Fitting a nanobody to an HDOD domain-containing protein

The surface covered by the binder in this study was a patch of helices and adjoining loops on an HDOD domain-containing protein from Gammaproteobacteria. It presented a mixture of hydrophobic, polar and charged side chains. All structures and binding effects described here were predicted by computation, not measured in a laboratory.

The target sequence, possibly one domain of the protein, was: QVLALQLFREVCAPEPDFVRIESIITQDVALSYKLLRFVNTQITTLEVEISSFRQALIYLGQDKLKQFVSLVVASYISSNKPR

The starting binder, a nanobody of 126 residues, was: QVQLVESGGGLVQAGGSLRLSCAVSGRTSSIYAMGWFRQAPGKEREFVATISVSYDSTLYADSVKGRFTISRDTAKNMVFLQMNSLKIEDTALYYCAVNDGSRSGFLVGPEAYNYWGQGTQVTVSS

Folding the sequences together gives this model.
């Protein structure tokens, strides 16, 4: 929950710190698992094996990592939005 | 604003080894990843390996995994490709490349890399 707010702040910054974004994601098993699953949906046409979380981070690069973080944060906000 | 110079290419017999070097200079503070690509005559530029600046995490093309090792020297702003058990199929012009976060794309694709070296030729003979 706190990590999701930290990710949101970093993604929205004028110059996001992708080292910090990677550090935050690696501290959360659920985020790490979601990242690996997200990456596996993207690699159907490439002859590259992704077998670890850090390889998934490399594969994505900064642009797709930003996209992943945005989806996670949006999902969290939607789930917790009061009526 | 980033310059890349490859070296270490040459002629080697199948089963042999070579070590490629890439010297990176200029504005290096924003580099996110560094990689190696190769291009054989008449073929598209092919991903070989990439390494992240954050944790020295590596990713390899299946065709070179177990035979090639990418590494870097942070103090000297250099990246290396150790190539062992070379095959005739490894013959190509090898390029060093840098992603500084300004381009879209997966790091296995050349579109993600905004700085490129001139290439160093590797020729593997029988």
């Amino acid at each position: 929950q706190v990590l999701a707010l930290q990710l949101f702040r970093e993604v929205c910054a004028p110059e996001p710190d992708f080292v910090r974004i990677e550090s935050i994601i690696t501290q959360d098993v659920a985020l790490s698992y979601k990242l690996l699953r997200f990456v596996n949906t993207q690699i159907t046409t490439l002859e590259v094996e992704i077998s670890s979380f850090r390889q998934a981070l490399i594969y994505l690069g900064q642009d797709k990592l930003k996209q992943f973080v945005s989806l996670v944060v949006a999902s969290y906000i939607s789930s917790n939005k009061p009526r | 604003q980033v310059q890349l110079v490859e070296s270490g290419g040459g002629l080697v017999q199948a089963g042999g080894s070579l070590r490629l070097s890439c010297a990176v200079s200029g504005r290096t503070s924003s580099i996110y990843a560094m990689g190696w690509f190769r291009q054989a005559p008449g073929k598209e530029r092919e991903f070989v390996a990439t390494i992240s600046v954050s944790y020295d995490s590596t990713l390899y093309a299946d065709s070179v995994k177990g035979r090639f090792t990418i590494s870097r020297d942070t103090a000297k702003n250099m990246v290396f490709l150790q190539m062992n058990s070379l095959k005739i199929e490894d013959t190509a012009l090898y390029y060093c490349a840098v992603n500084d976060g300004s381009r879209s794309g997966f790091l296995v694709g050349p579109e993600a890399y905004n700085y490129w070296g001139q290439g160093t030729q590797v020729t593997v003979s029988s």

Residues are numbered sequentially along each chain, not by an antibody scheme. The nanobody's binding loops are CDR1, CDR2 and CDR3, and residues belong to it unless assigned to the target. A script made each candidate by mutating the template, meaning the best design up to that point.

Candidate 1. Leu59 in CDR2 was mutated to Ile and Ser104 in CDR3 to Lys. Neither had assignable contacts, because the starting binder could not be placed reliably on the target. Grafting the pair onto the template loosened its predicted grip. The placement remained uncertain, so no contact explained the decline.

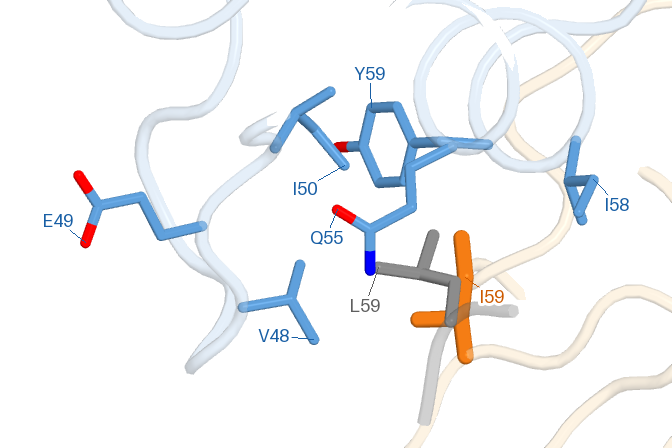
Leu59 to Ile, with the old side chain gray, the new one orange and target residues, including Ile50, Gln55 and Ile58, blue. These views use one predicted model apiece and draw its polar contacts as dashes; some don't hold up in repeat predictions, and the text doesn't count them.

Candidate 2. Phe106 was mutated to Ser and Ala112 to Gly, both in CDR3 and without defined contacts. When these mutations were introduced, predicted binding improved, and the candidate became the template. Ser106 formed a hydrogen bond to the backbone of target Tyr59, while Gly112 made no lasting contact. A small polar residue may have fitted where a phenyl ring could not, although an indirect contribution from the glycine remained possible.

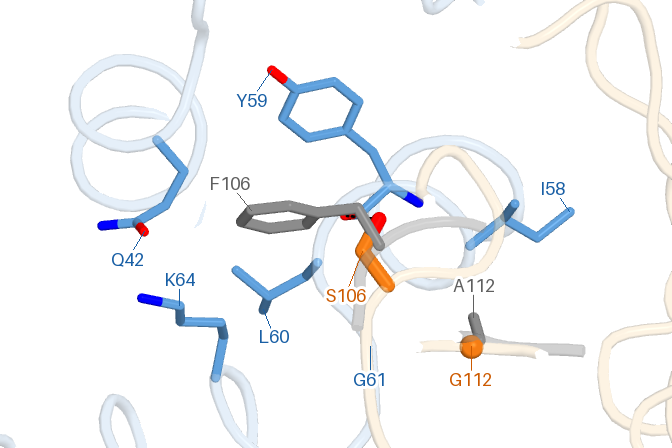
Phe106 to Ser and Ala112 to Gly, with target Ile58, Tyr59, Leu60 and Gly61.

Candidate 3. Tyr55 in CDR2, which lay against target Arg54 and Leu57, was mutated to Trp. Gly105 in CDR3, which grazed target Gly61, was mutated to Glu. Predicted affinity improved, and both were carried forward. Trp55 kept the earlier contacts, reached target Phe18 and Val19, and made a backbone hydrogen bond to target Arg54. Glu105 remained peripheral, while Tyr32 gained a hydrogen bond to target Gln62. The larger indole ring plausibly buried more hydrophobic surface, though it was not tested alone.

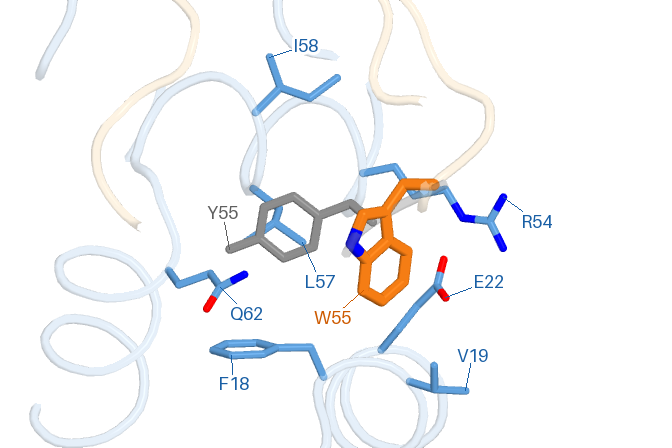
Tyr55 to Trp, with target Phe18, Val19, Arg54 and Leu57.

Candidate 4. Glu105, at the edge of target Gly61, was returned to Gly, and Ser106, bonded to the backbone of target Tyr59, to Phe. Compared with the template, this variant ranked far lower for predicted binding. It had no dependable placement, like the earlier designs with Phe106, which suggested that the ring was poorly accommodated.

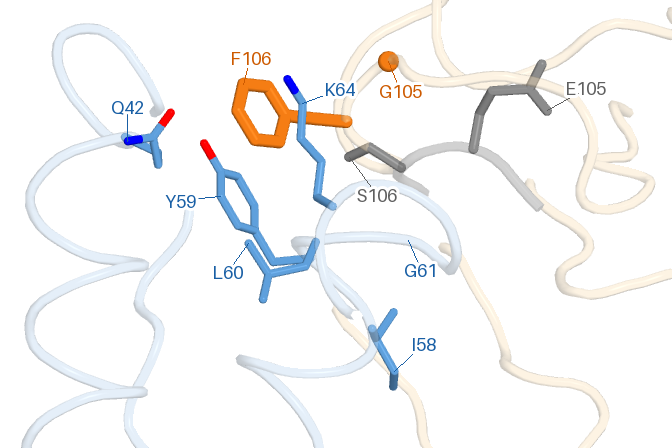
Glu105 to Gly and Ser106 to Phe, with target Tyr59, Leu60 and Gly61.

Candidate 5. Ser106, the hydrogen-bond partner of target Tyr59, was mutated to Thr. Val108 in CDR3, which rested on target Leu46 and Tyr59, was mutated to Asp. With these changes, the binder was predicted to hold the target much less firmly. Its position became uncertain. Putting a carboxylate against nonpolar surface is costly and was a likely cause, although the threonine may have contributed.

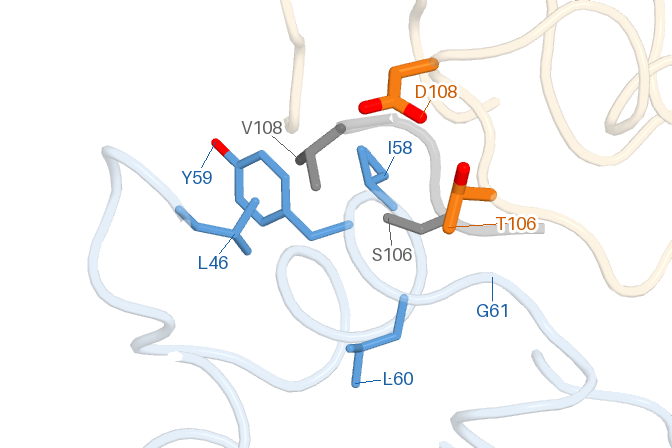
Ser106 to Thr and Val108 to Asp, with target Leu46, Ile58 and Tyr59.

Candidate 6. Tyr32 in CDR1, hydrogen-bonded to target Gln62, was mutated to Phe. Leu107 in CDR3, which leaned on target Ile58 and bonded with it backbone to backbone, was mutated to Pro. The computed result was a large impairment, with no reliable arrangement of the complex. Phenylalanine lacks the hydroxyl and proline the backbone NH, so either mutation could have removed a hydrogen bond.

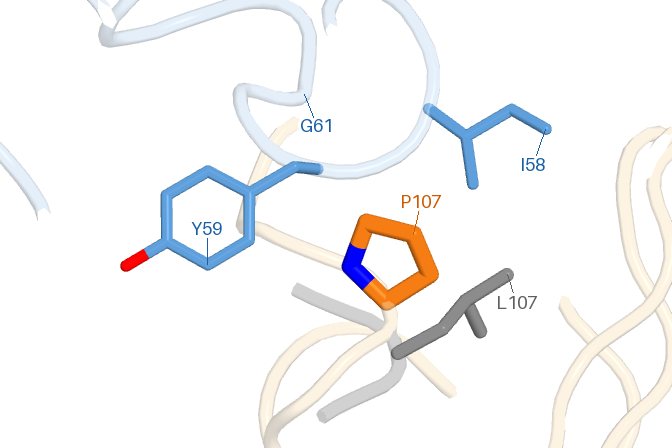
Leu107 to Pro, with target Ile58, Tyr59 and Gly61.

Candidate 7. Ser57 in CDR2, touching target Arg54, was mutated to Thr, and Leu107, the partner of target Ile58, to Ser. Grafting these onto the template greatly loosened its modelled grip. Thr57 added contacts with target Gln55 and Ile58, and Ser107 still touched target Ile58 but lost the backbone bond. The hydrogen bonds of Tyr32 and Trp55 also disappeared. The leucine side chain may have helped to seat the loop, and with it the wider interface.

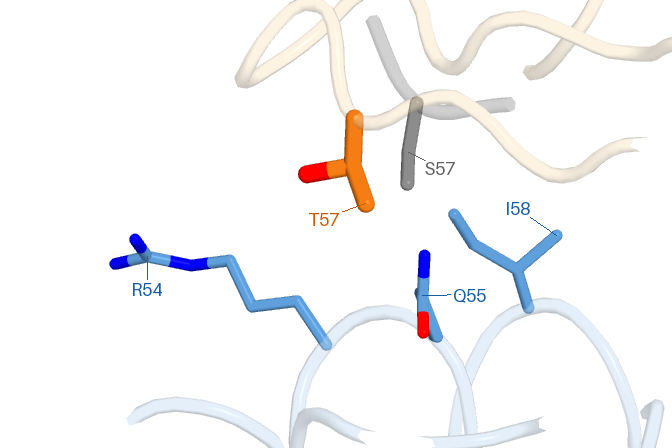
Ser57 to Thr, with target Arg54, Gln55 and Ile58.

Candidate 8. Leu59, nestled against target Ile50, Gln55 and Ile58, was mutated to Lys, and Ser106, bonded to target Tyr59, to Met. Once these were introduced, predicted binding weakened sharply, and contacts could no longer be assigned. A charge beside two isoleucines and the loss of the serine hydroxyl were both plausible causes.

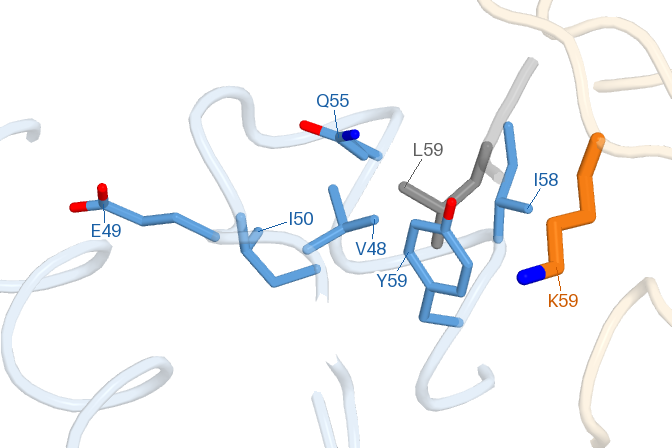
Leu59 to Lys, with target Ile50, Gln55 and Ile58.

Candidate 9. Tyr32, bonded to target Gln62, was mutated to Trp, and Ser104 to Leu. The serine had lain against target Gln62, paired with its backbone and hydrogen-bonded to target Asp63. Predicted affinity worsened greatly. Both mutations exchanged a hydroxyl for bulk, but without a trustworthy model of the complex the cause remained unresolved.

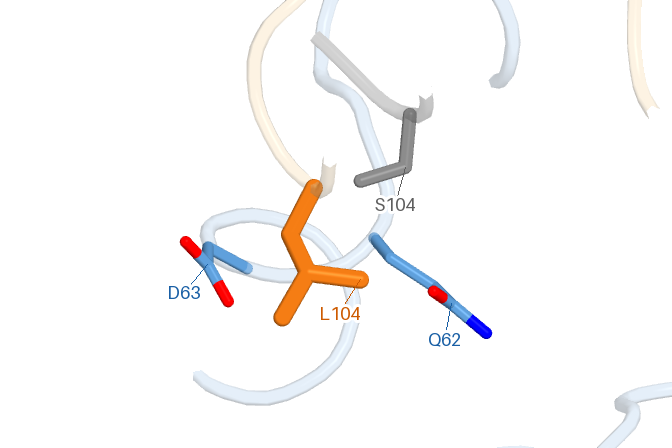
Ser104 to Leu, with target Gln62 and Asp63.

Candidate 10. Leu59, against target Ile50, Gln55 and Ile58, was mutated to Pro, and Val108, against target Leu46 and Tyr59, to Ile. Set beside the template, the variant ranked lower for predicted binding. Pro59 touched target Ile58 and Tyr59, and Ile108 only the latter. Ser106 gained a bond to the backbone of target Ile58, but Phe47, Ser57 and Thr58 lost contacts. Proline may have distorted the end of CDR2.

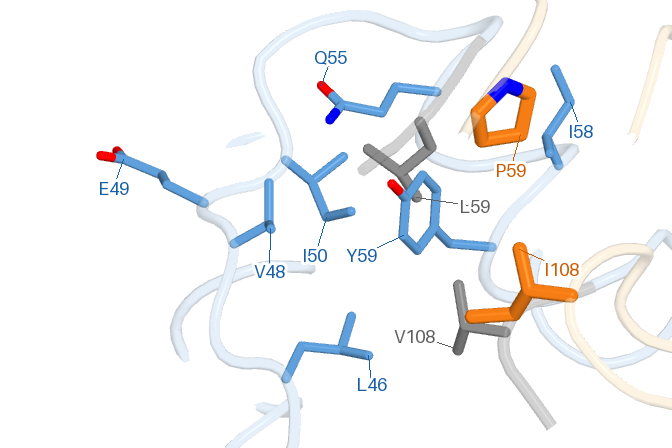
Leu59 to Pro and Val108 to Ile, with target Leu46, Ile50, Ile58 and Tyr59.

Candidate 11. In CDR2, Ser52, touching target Ile58, was mutated to Ala, and Thr58, whose backbone bonded to target Gln55, to Lys. Ser106, bonded to target Tyr59, was mutated to Arg. With all three, the binder was expected to hold the target far less firmly. No clear binding geometry emerged. Arginine was perhaps too long for the serine's place, but the effects could not be separated.

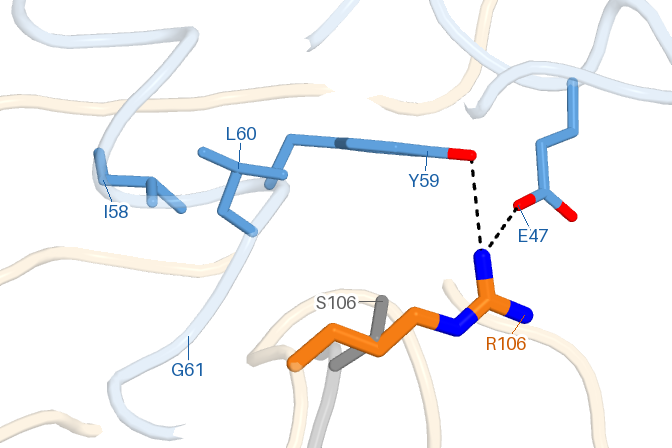
Ser106 to Arg, with target Glu47, Tyr59 and Leu60.

Candidate 12. Trp55, covering target Phe18, Val19, Arg54 and Leu57, was returned to Tyr, and Ser106, bonded to target Tyr59, was mutated to Pro. The predicted effect was an impairment. Tyr55 gained a hydrogen bond to target Gln62 but no longer reached target Phe18 or Val19. Pro106 touched target Leu60 and made no hydrogen bond. The new contacts apparently did not repay the losses.

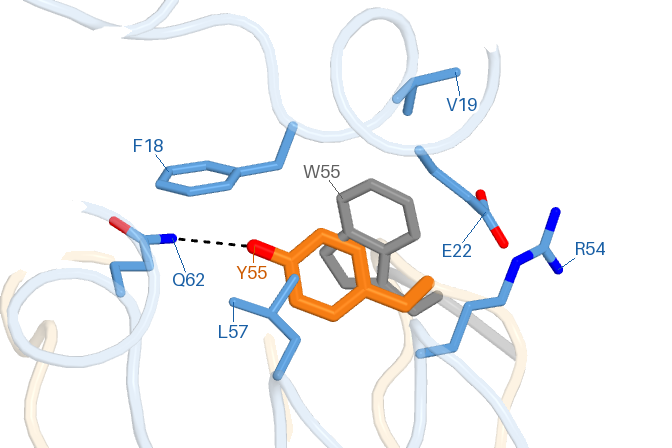
Trp55 to Tyr, with target Phe18, Val19, Arg54 and Gln62.

Candidate 13. Tyr32 was mutated to His, Thr58 to Leu and Ser104 to Lys. Tyr32 had bonded to target Gln62, the Thr58 backbone to target Gln55, and Ser104 to target Gln62 and Asp63. Grafting the three onto the template improved its predicted grip, and all were retained. Leu58 and Lys104 preserved the backbone bonds, but the bond to target Asp63 vanished, His32 only brushed target Gln62, and Trp55 left target Val19. These contacts did not explain the gain. Attraction between the lysine and nearby target Glu15 and Asp63 was one possibility, although Lys104 had also been present in candidate 1, on a template with no settled placement.

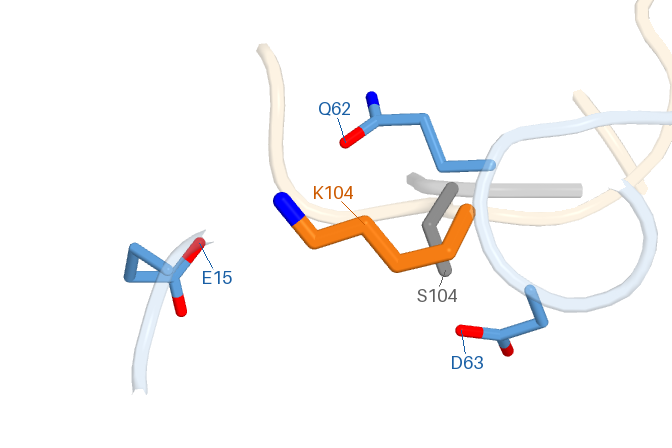
Ser104 to Lys, with target Glu15, Gln62 and Asp63.

Candidate 14. Ser57, beside target Arg54, was mutated to Phe; Leu58, bonded through its backbone to target Gln55, to Val; and Ser106, bonded to target Tyr59, to Gln. When these were introduced, modelled binding weakened greatly. Phe57 spread across target Arg54, Gln55 and Ile58, but Val58 disengaged, and Gln106 lay on target Tyr59 and Leu60 without the hydrogen bond. Phe47, Ser52 and Leu59 also lost contacts. Together the losses probably outweighed any benefit from the ring.

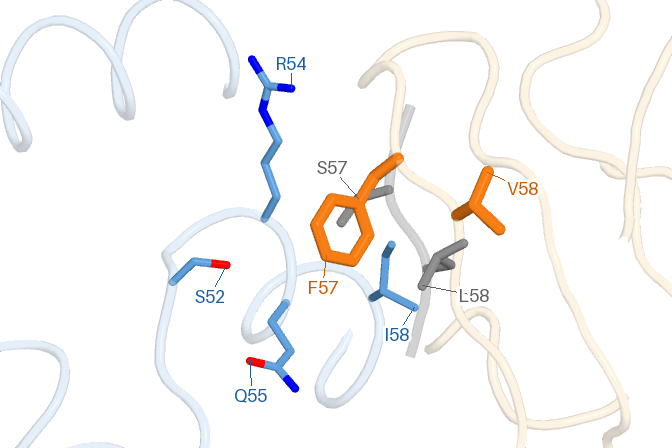
Ser57 to Phe and Leu58 to Val, with target Arg54, Gln55 and Ile58.

Candidate 15. Ser57, touching target Arg54, was mutated to Tyr, and Lys104, paired with target Gln62, to Leu. Computed affinity worsened. Tyr57 added a contact with target Ile58, while Leu104 kept the backbone bond and touched target Asp63. Elsewhere, Trp55 and Ser106 gained contacts, and Phe47, Leu58 and Leu59 lost some. Removing a positive charge near acidic target residues may have been the main cost.

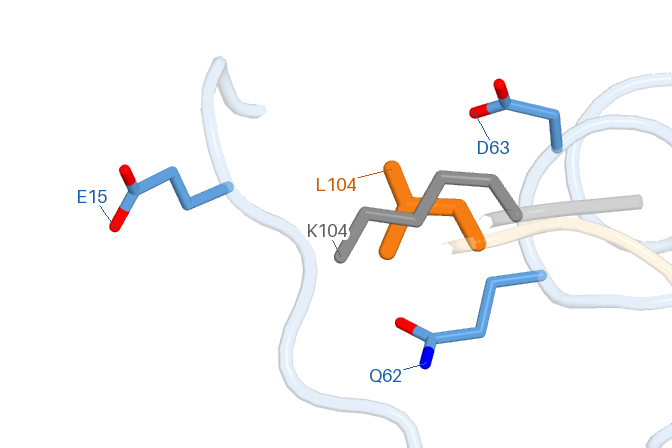
Lys104 to Leu, with target Glu15, Gln62 and Asp63.

Candidate 16. Ser52, touching target Ile58, was mutated to Leu, and Ser57, touching target Arg54, to Tyr. Benchmarked against the template, the variant ranked higher for predicted binding and replaced it. Both new side chains lay on target Arg54 and Ile58, with Leu52 also reaching target Leu57 and Tyr57 reaching target Gln55. His32, Thr50 and Trp55 gained contacts, although Trp55 and Leu58 lost their backbone bonds and Phe47 left target Leu46. Fuller coverage of the helix probably compensated. Since Tyr57 had also appeared in candidate 15, the benefit may have depended on Leu52 or on the pair.

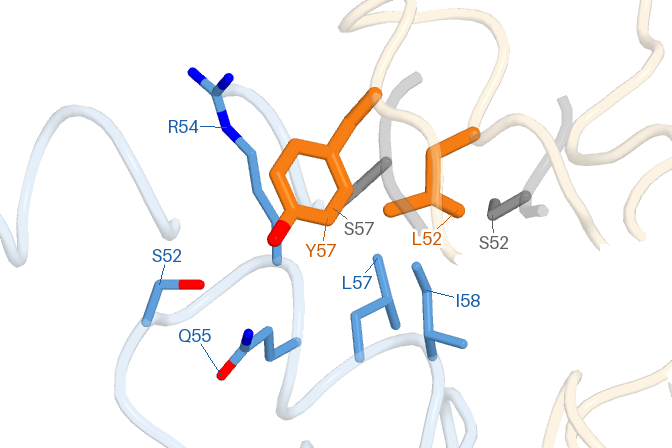
Ser52 to Leu and Ser57 to Tyr, with target Arg54, Gln55, Leu57 and Ile58.

Candidate 17. Trp55, which now added a hydrogen bond with target Glu22 to its hydrophobic contacts, was mutated to Tyr. Ser106, now bonded to the backbones of target Ile58 and Tyr59, was mutated to Ala. With these mutations, the binder was predicted to hold the target less firmly. Tyr55 bonded to target Glu22 and the backbone of target Phe18 but lost packing against target Phe18 and Leu57. Ala106 merely touched target Leu60, suggesting that small size could not substitute for the hydroxyl.

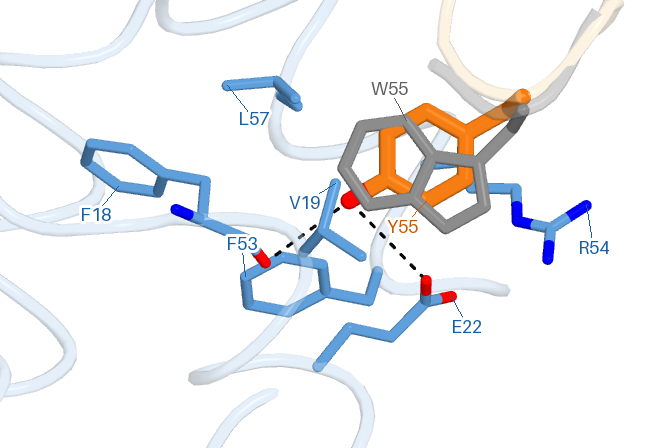
Trp55 to Tyr, with target Phe18, Val19, Glu22 and Leu57.

Candidate 18. Tyr57, spanning target Arg54, Gln55 and Ile58, was mutated to Arg. Leu59, on target Ile58 and Tyr59, and Leu107, bonded to target Ile58, were each mutated to Ile. The prediction was a severe impairment, and the binder could not be positioned with confidence. Repulsion from target Arg54, or an awkward fit of the beta-branched isoleucines, could have been responsible.

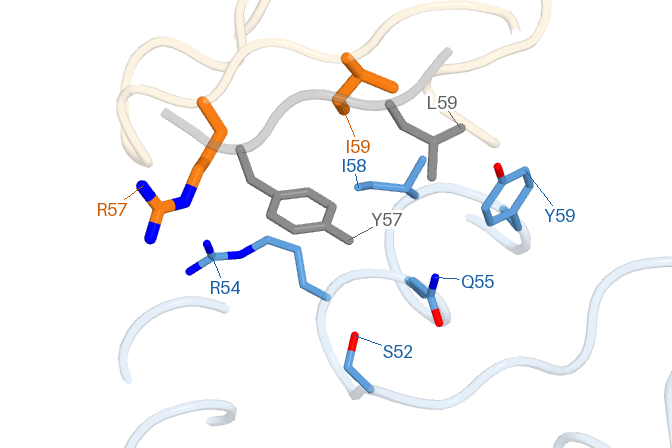
Tyr57 to Arg and Leu59 to Ile, with target Arg54, Gln55, Ile58 and Tyr59.

Candidate 19. Ser106, bonded to the backbones of target Ile58 and Tyr59, was mutated to Thr, and Leu107, seated on target Ile58, to His. The computed effect was a large impairment. Both new residues kept the local contacts, but His32 lost its bond to target Gln62 and Leu52 its contact with target Arg54. These changes hardly accounted for so large a decline. A polar imidazole may have suited the isoleucine surface less well than leucine did.

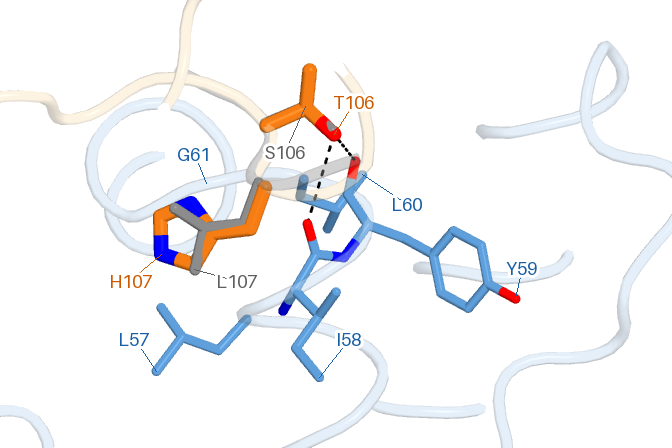
Ser106 to Thr and Leu107 to His, with target Ile58, Tyr59 and Leu60.

The best design was candidate 16, which ranked far above the start for predicted binding and had a confidently modelled interface. It carried the new residues His32, Leu52, Trp55, Tyr57, Leu58, Lys104, Glu105, Ser106 and Gly112.

Its sequence was: QVQLVESGGGLVQAGGSLRLSCAVSGRTSSIHAMGWFRQAPGKEREFVATILVSWDYLLYADSVKGRFTISRDTAKNMVFLQMNSLKIEDTALYYCAVNDGSRKESLVGPEGYNYWGQGTQVTVSS

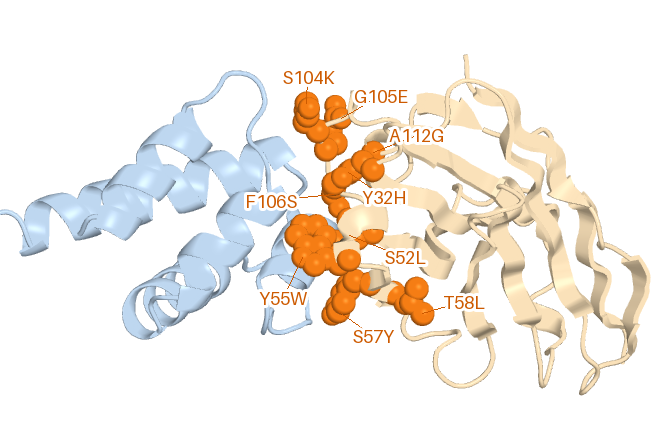
The final complex, with the target pale blue, the binder pale orange and side chains that differ from the start as orange spheres.

Because mutations were always tested together, preferences at single positions remained inferences. In CDR2, the predictions favored hydrophobic and aromatic coverage of the helix bearing target Arg54, Leu57 and Ile58. Thr50, Leu52, Tyr57 and Leu59 gathered around target Ile58, while the large ring of Trp55 extended to target Phe18 and Val19 and bonded to target Glu22. From CDR1, His32 supplied a hydrogen bond to target Gln62.

In CDR3, the predictions favored a close fit to the target backbone: a small hydroxyl-bearing serine at 106, leucine at 107 against target Ile58, and valine at 108 against target Tyr59. In the final model, Lys104 paired with the backbones of target Gln62 and Asp63 and formed a salt bridge with target Glu15. The predictions disfavored combinations that replaced Ser106 or Leu107, reduced Trp55 to Tyr, put proline at binder positions 59, 106 or 107, or introduced charge at binder positions 57, 59 or 108.